# A nanobody against a HigA family antidote, mutation by mutation

A glycine sits in a short loop between two helices of the target, and with no side chain in the way, its backbone lies open to a binding partner. The target is an addiction module HigA family antidote from an unclassified Janthinobacterium, and the binder is a 117-residue nanobody. Every structure and binding outcome described here was computed, and none was measured.

Target sequence: MSRQHNPPYPGEVIREFLGEMTIPDAATRLGVDHVTLQQVITGAVRISHDMALRLGDVFGTSSEIWSEMQLQFDLYQVGKIKHPKN

Starting nanobody: QVQLVESGGGLVQAGDSLRLSCAASGRTDSLIWLGWFRQAPGKERERVASIFTDNGSTDYADSVKGRFTISRDNAKRTLYLQMNTLKPEDTAVYYCAALDQRFRLYWGQGTQVTVSS

Predicted complex (target, then binder):
């Protein structure tokens, strides 16, 4: 695991993979409720293990990439709280 | 930063083969995943094939299995897509994508593949 430096917001990366696809269409491909997907994309809800599996399958990545991305973002957020002036 | 440049697209007949290349430059030693996507006119961009840089594991969309092969050279700076038995429905702009260990996603400019009947 590399050193943590300003990891992307996980929802941003999901949007990058989706491109022009709408959230309802993406939710259908992922087999999830579109409100749930919107909450993940906006950051209101973390990427769950189940969501990580679905993202990996649809985008041709591993589920581990999504889980690790979420972990890196979580750790970065803790660091910002401890040093809010940054 | 990583820059990706696709090449090798063109106009071909159904049944022909093409080999696409994606030249990577910049901090390419940090890449963990590489992929090919395509977007046909009026359709959403879709995953075609992908490869992990650590173990070489590959994944393919059902529509291209057995016809397309993703690979990269030993220097890890060029990604390839060998496309055999091309069909008109393979007509699209093909994009190279790369994900680095900091989870930044990079895209190339795309290369046009047109398959006529």
């Amino acid at each position: 695991m590399s050193r943590q430096h300003n990891p992307p917001y996980p929802g941003e990366v999901i949007r990058e993979f989706l491109g022009e696809m709408t959230i309802p269409d993406a939710a259908t491909r992922l087999g999830v409720d579109h409100v749930t997907l919107q909450q993940v994309i906006t950051g209101a809800v973390r990427i769950s293990h189940d969501m990580a599996l679905r993202l990996g399958d649809v985008f041709g990545t591993s589920s581990e990439i999504w889980s690790e991305m979420q972990l890196q973002f979580d750790l970065y957020q803790v660091g910002k709280i401890k040093h809010p002036k940054n | 930063q990583v820059q990706l440049v696709e090449s090798g697209g063109g106009l071909v007949q159904a049944g022909d083969s093409l080999r696409l290349s994606c030249a990577a430059s910049g901090r390419t030693d940090s890449l963990i995943w590489l992929g090919w996507f395509r977007q046909a006119p009026g359709k959403e961009r879709e995953r075609v094939a992908s490869i992990f840089t650590d173990n070489g594991s590959t994944d393919y969309a059902d529509s291209v299995k057995g016809r397309f092969t993703i690979s990269r050279d030993n220097a890890k700076r060029t990604l390839y897509l060998q496309m055999n038995t091309l069909k008109p429905e393979d007509t699209a702009v093909y994009y190279c994508a790369a994900l680095d260990q900091r989870f930044r996603l990079y895209w190339g400019q795309g290369t046009q593949v047109t398959v006529s009947s």

Residues are numbered sequentially along each chain, not by an antibody scheme. The glycine is target G60, and in the starting model it lay in a largely nonpolar patch with target F17, F59, T61 and I65. The nanobody met this patch with CDR1, CDR2 and part of its framework, while CDR3 reached toward the target's N-terminal loop. A script chose the mutations, all of them in the binder, and each trial was built on and compared with the best design so far, called the template.

## Trial 1: R102H

R102, in CDR3, rested against target H5. Changing it to histidine seemed to leave predicted affinity intact, and the template was kept. H102 only grazed target P8, and binder R104 lost its packing against that proline. These peripheral contacts apparently counted for little.

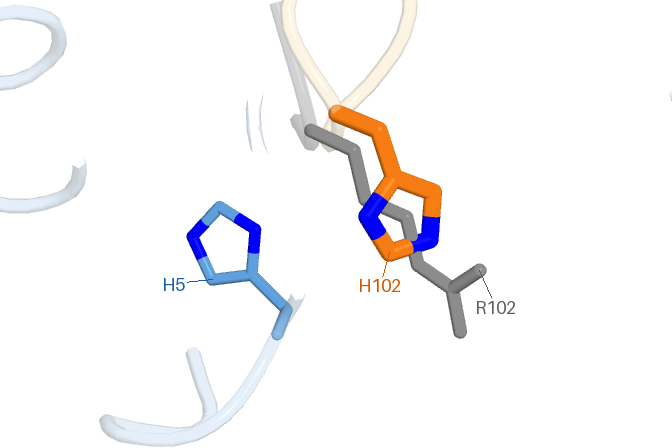
R102H near target H5, with the old side chain in gray, the new one in orange and target residues in blue. These views use one predicted model apiece and draw its polar contacts as dashes; some don't hold up in repeat predictions, and the text doesn't count them.

## Trial 2: F103R

The ring of CDR3 residue F103 lay among target P8, I65, E68, M69 and Q72. In the computational screen, F103R was predicted to weaken binding severely, and it was discarded. The variant could not be placed reliably on the target. Although arginine might in principle pair with target E68, it probably replaced a flat, nonpolar ring poorly among proline, isoleucine and methionine.

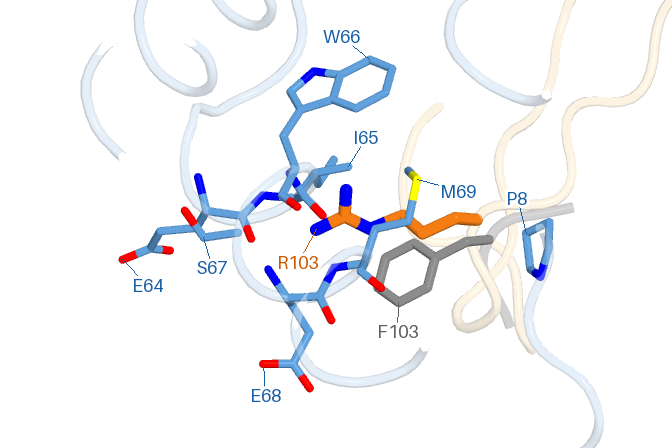
F103R overlaid on the template's pose, with target P8, I65, E68 and M69 among the residues shown.

## Trial 3: I32F/L99F

I32 in CDR1 and L99 in CDR3 both leaned on target I65. With both turned into phenylalanine, predicted binding fell far below the template's, and the pair was dropped. No dependable pose emerged. Two rigid rings may have crowded a space suited to aliphatic side chains, but this trial could not assign the blame to either.

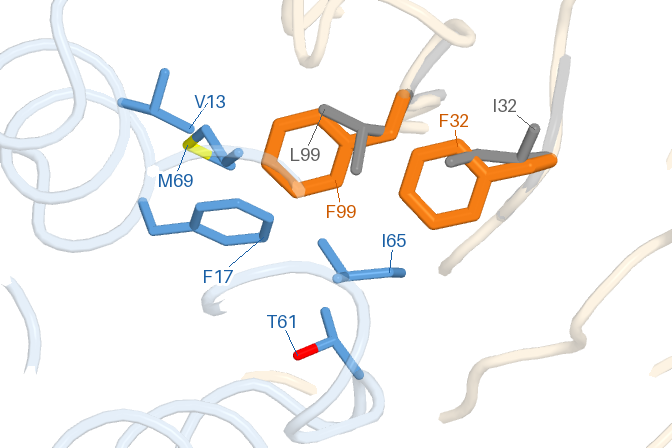
I32F/L99F overlaid on the template's pose, near target V13, F17, T61, I65 and M69.

## Trial 4: R104S

R104, in CDR3, hydrogen-bonded to the backbone of target N6 and lay against target P8. R104S was expected to come out level with the template, and was not adopted. The serine made no lasting contact, and binder R102 came away from target H5. This grip on the N-terminal loop therefore looked dispensable, perhaps because exposed hydrogen bonds gain little over bonds to water.

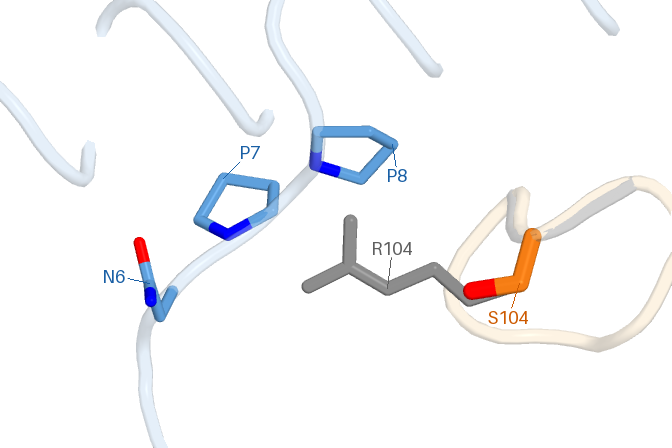
R104S beside target N6, P7 and P8.

## Trial 5: F52L/Q101S

F52 in CDR2 covered target T61, S62 and I65, whereas Q101 in CDR3 had no persistent contact. With F52L/Q101S, the model suggested that the binder may well hold the target more tightly, and this variant became the template.

L52 only brushed target S62 and I65, and S101 stayed clear. Binder D59 gained a contact with target G60, while binder W33 and L99 lost their packing on target I65 and binder E44 lost its hydrogen bond to the target M21 backbone. The contacts do not readily explain the gain. A smaller residue at 52 may have let CDR2 settle differently, or S101 may have favored a useful CDR3 shape, but neither mutation was tried alone.

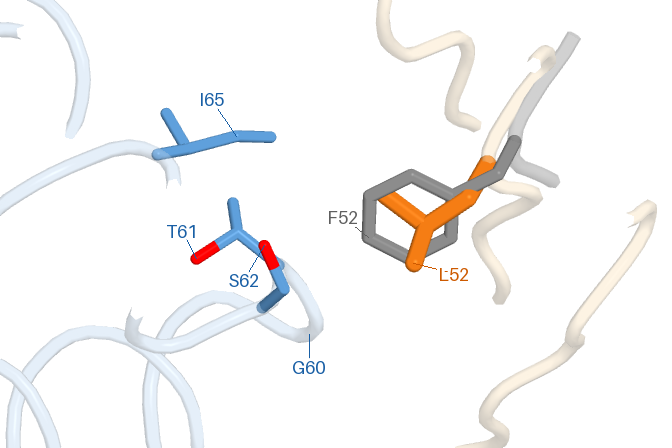
F52L beside target G60, T61, S62 and I65.

## Trial 6: W33Y

W33, in CDR1, touched target F17 and T61 and hydrogen-bonded to the backbone of target G60. W33Y seemed to enhance predicted affinity and was carried forward.

Y33 kept the contacts with target F17 and T61, lay against G60, and hydrogen-bonded to the backbone of target F59 instead. Binder S50 also closed onto target G60. Tyrosine retains an aromatic face but is narrower than tryptophan and carries its donor at the tip, which plausibly allowed a snugger fit against the glycine loop.

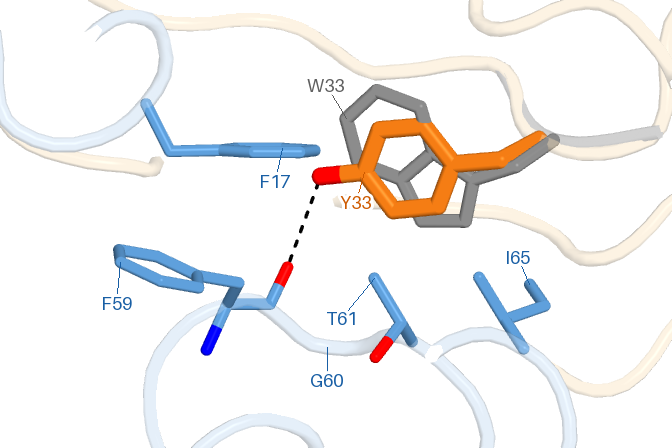
W33Y among target F17, F59, G60, T61 and I65.

## Trial 7: L99V

By now L99 made only glancing contact with target V13 and I65. In the screen, shortening it to valine was predicted to weaken binding sharply, so leucine stayed. V99 touched target F17, and binder R102 lost its packing against target H5. Those shifts hardly account for so large a drop. Leucine may have filled a space that supported CDR3, a job that a shorter, β-branched residue could do poorly.

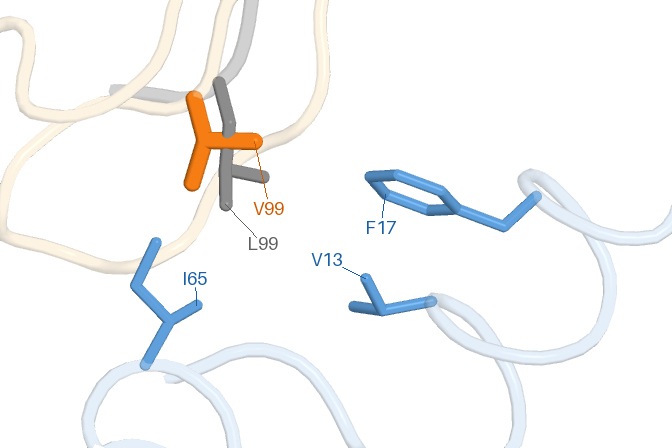
L99V near target V13, F17 and I65.

## Trial 8: R102S

In the current template, R102 both touched target H5 and hydrogen-bonded to it. With serine there, computed binding was essentially flat, and the template stood. S102 just reached target P8, and binder W107 lost a hydrogen bond to target E16. As in trial 1, the arginine's hold on the target histidine appeared to add little.

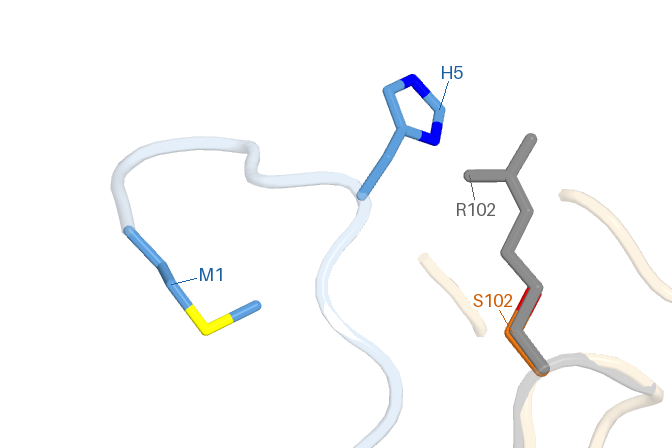
R102S near target M1 and H5.

## Trial 9: L31I

L31, in CDR1, had no regular contact with the target. L31I was expected to finish even with the template and was not retained. I31 also stayed off the target, although binder R102 lost its packing against target H5. Exchanging isomers outside the interface presumably left the binding surface much as it was.

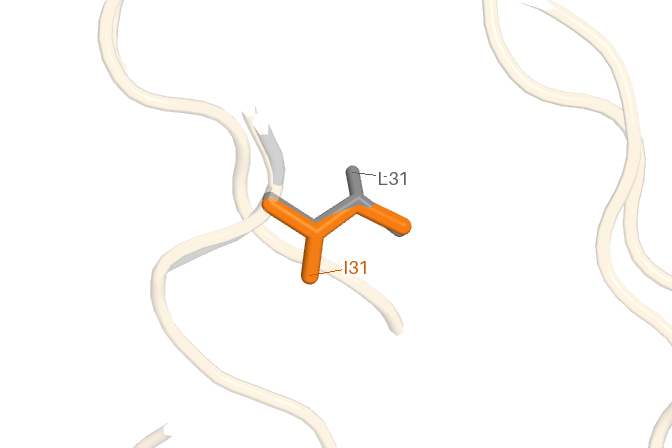
L31I, with no target residue close enough to be drawn.

## Trial 10: L52M/R102S

L52 now lay against target T61 and S62, and R102 still engaged target H5. With L52M/R102S, the binder was predicted to hold the target much as before, so neither mutation was kept.

M52 touched target T61 and I65, and S102 skimmed target H5 and P8. Binder L99 regained its packing on target I65, while binder Y33 lost its packing on target G60. Since R102S alone had been neutral, methionine was probably a fair substitute for leucine, being similarly sized and nonpolar.

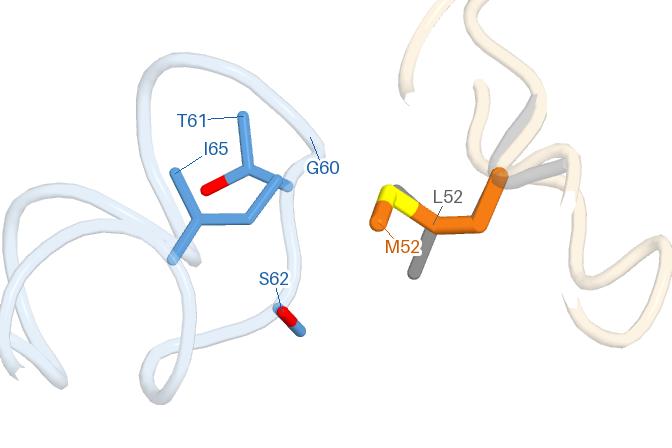
L52M beside target G60, T61, S62 and I65.

## Trial 11: N55D

N55, in CDR2, made no sustained contact with the target. N55D seemed to leave predicted affinity where it was, and the template did not change. D55 found no partner either, and binder W107 lost its hydrogen bond to target E16. The new charge was probably too distant to matter, even against a site with several acidic residues.

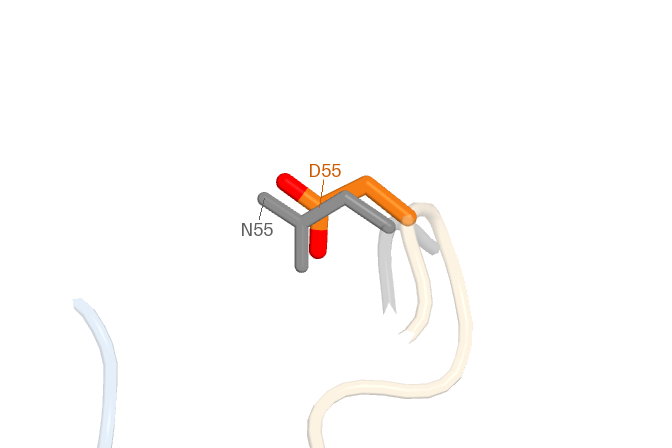
N55D, with no target residue within drawing range.

## Trial 12: S50L

S50, in CDR2, sat against target G60 and hydrogen-bonded to its backbone. The screen predicted that S50L would weaken binding greatly, and it was rejected. The model found no convincing pose. Leucine removes the hydroxyl and adds bulk where the target backbone came very close, and either change could have disrupted the fit.

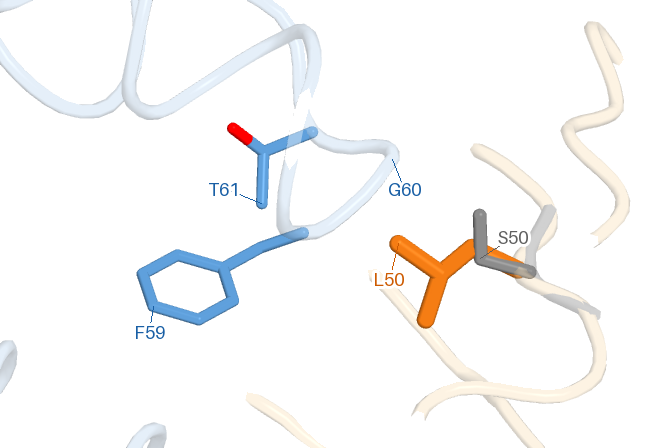
S50L overlaid on the template's pose, beside target F59, G60 and T61.

## Trial 13: I32W

I32 still rested on target I65. With tryptophan in its place, computed binding was far below the template's, and isoleucine was retained. The variant's placement was too uncertain for contacts to be read. The large indole probably did not fit, which suggests that I32F could have contributed to the loss in trial 3.

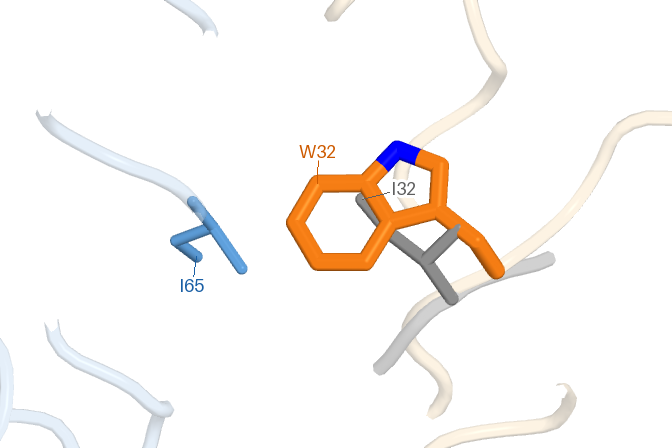
I32W next to target I65.

## Trial 14: R27Y/S50V

R27 in CDR1 had no stable contact with the target, while S50 held the backbone of target G60. R27Y/S50V was expected to fall far behind the template and was set aside. It yielded no trustworthy pose. Given trial 12, S50V was the likelier cause, since valine also trades the hydroxyl for nonpolar bulk, but an effect of R27Y could not be excluded.

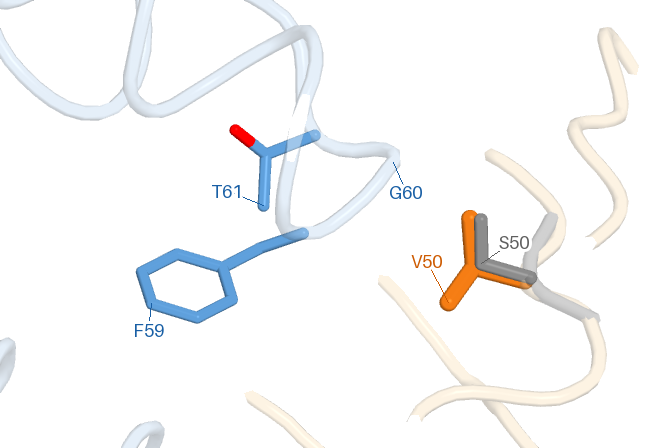
S50V overlaid on the template's pose, beside target F59, G60 and T61.

## Trial 15: I32L

This trial returned to I32 and its contact with target I65. With I32L, the model suggested that the binder may well bind just as before, and the template stayed. L32 preserved the contact. Set beside I32W, this implied that size mattered more here than the exact branching of the side chain.

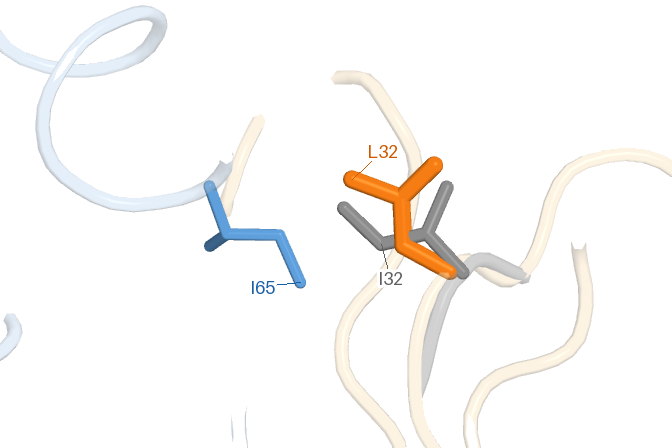
I32L next to target I65.

## Trial 16: R102N

R102, the partner of target H5, was next changed to asparagine. R102N seemed to leave predicted affinity unchanged and was not taken up. N102 made only a faint contact with target P8. Histidine, serine and asparagine had now all been tolerated, suggesting that neither arginine's length nor its charge was needed.

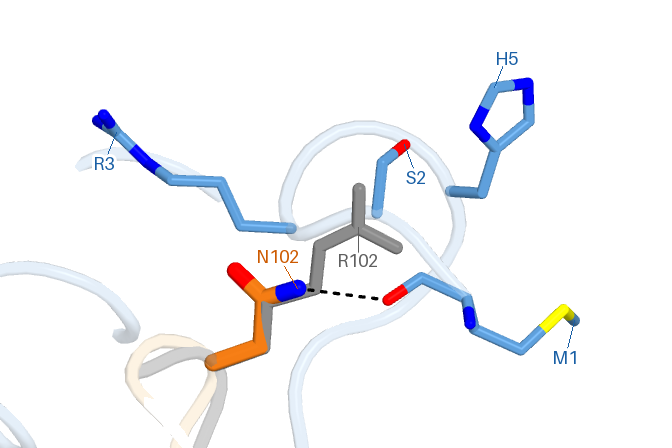
R102N near target M1, S2, R3 and H5.

## Trial 17: L99W

L99 lay at the fringe of target V13 and I65. In the screen, L99W was predicted to weaken binding drastically, and it was discarded. No reliable complex was modelled. With both a smaller and a larger residue faring badly, position 99 appeared to need a close match of shape, despite its slight contact with the target.

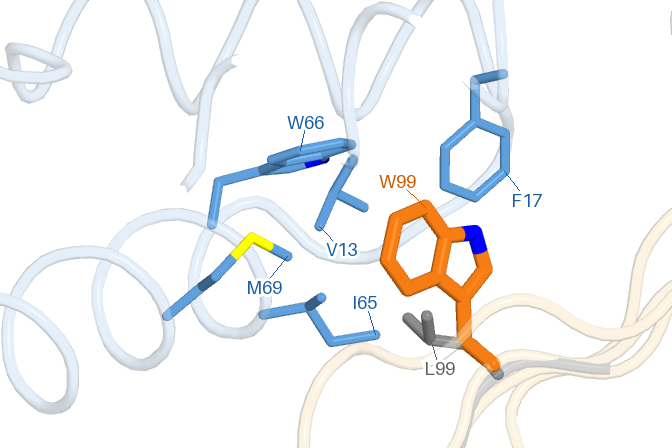
L99W overlaid on the template's pose, near target V13, F17, I65, W66 and M69.

## Trial 18: S50F

The hydrogen bond from S50 to the target G60 backbone was again in place in the template. With S50F, predicted binding dropped steeply, so serine remained. The pose was again uncertain. Every replacement at 50 had been larger and unable to make that bond, so the trials could not separate crowding from loss of the hydroxyl.

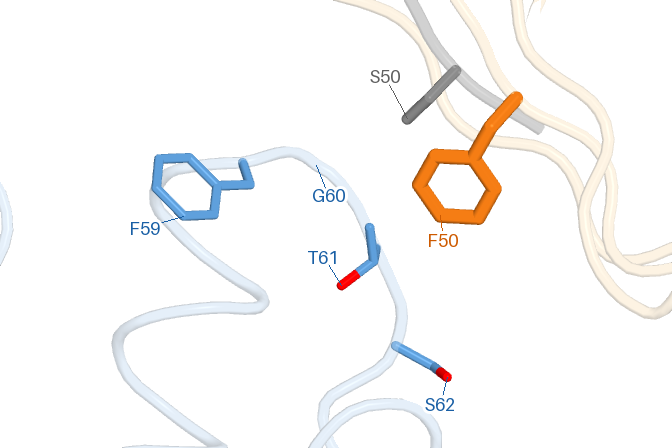
S50F beside target F59, G60, T61 and S62.

## Trial 19: D100T

D100, in CDR3, had no consistent contact with the target. D100T was expected to come out ahead of the template, and it was adopted. T100 did not engage the target either, and binder W107 lost its hydrogen bond to target E16, so the contacts do not explain the gain. Threonine may have steadied CDR3, or removing a negative charge may have eased the approach to an acidic surface.

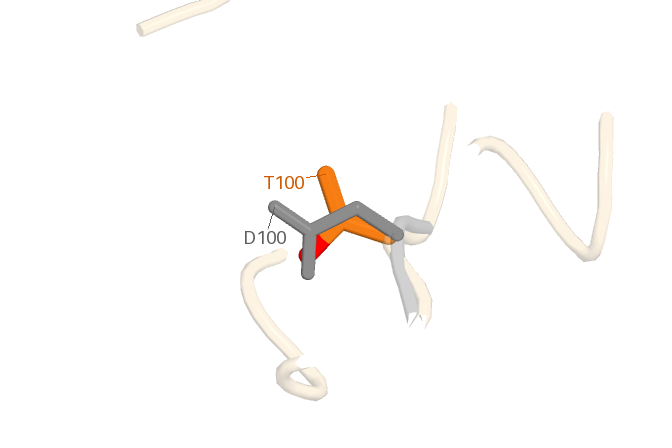
D100T, with no target residue near enough to be drawn.

## The final design

The best design carried W33Y/F52L/D100T/Q101S. It was predicted to bind far better than the starting nanobody, with a confidently modelled interface.

Final nanobody: QVQLVESGGGLVQAGDSLRLSCAASGRTDSLIYLGWFRQAPGKERERVASILTDNGSTDYADSVKGRFTISRDNAKRTLYLQMNTLKPEDTAVYYCAALTSRFRLYWGQGTQVTVSS

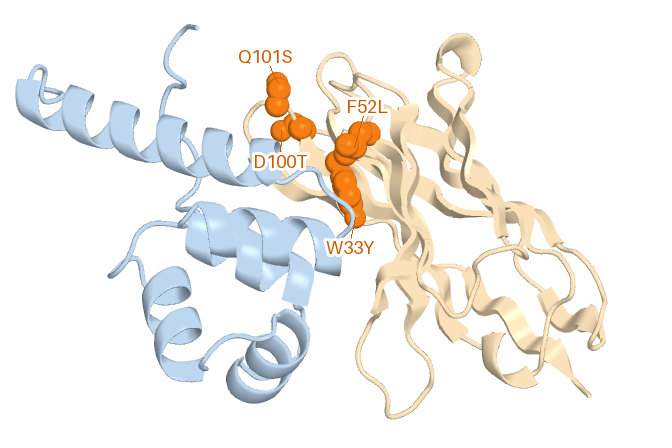
The final complex, with the target in pale blue, the binder in pale orange and the side chains that differ from the start as orange spheres.

## What this target wants from a binder

The predictions favored a close fit around target G60, with hydrogen bonds to the backbone of that loop. Binder position 50 did best as a small, polar serine, and position 33 did better as tyrosine, whose ring met target F17 and T61 while it bonded to the target F59 backbone. Framework residues F37, E44, R45 and R47 and CDR3 residue L105 also lined the modelled interface, but were never varied.

Near target I65, the predictions favored medium-sized aliphatic residues in the binder: isoleucine or leucine at 32, leucine at 99, and leucine or probably methionine at 52. Binder F103 appeared to supply an important nonpolar ring against target P8 and M69. Positions 102 and 104 tolerated smaller polar residues, and T100 showed that a residue with no direct contact could still improve predicted binding, as S101 may also have done.

The changes to avoid, on these predictions, are nonpolar bulk at binder position 50, a large aromatic at 32 or 99, valine at 99, and arginine in place of the ring at 103.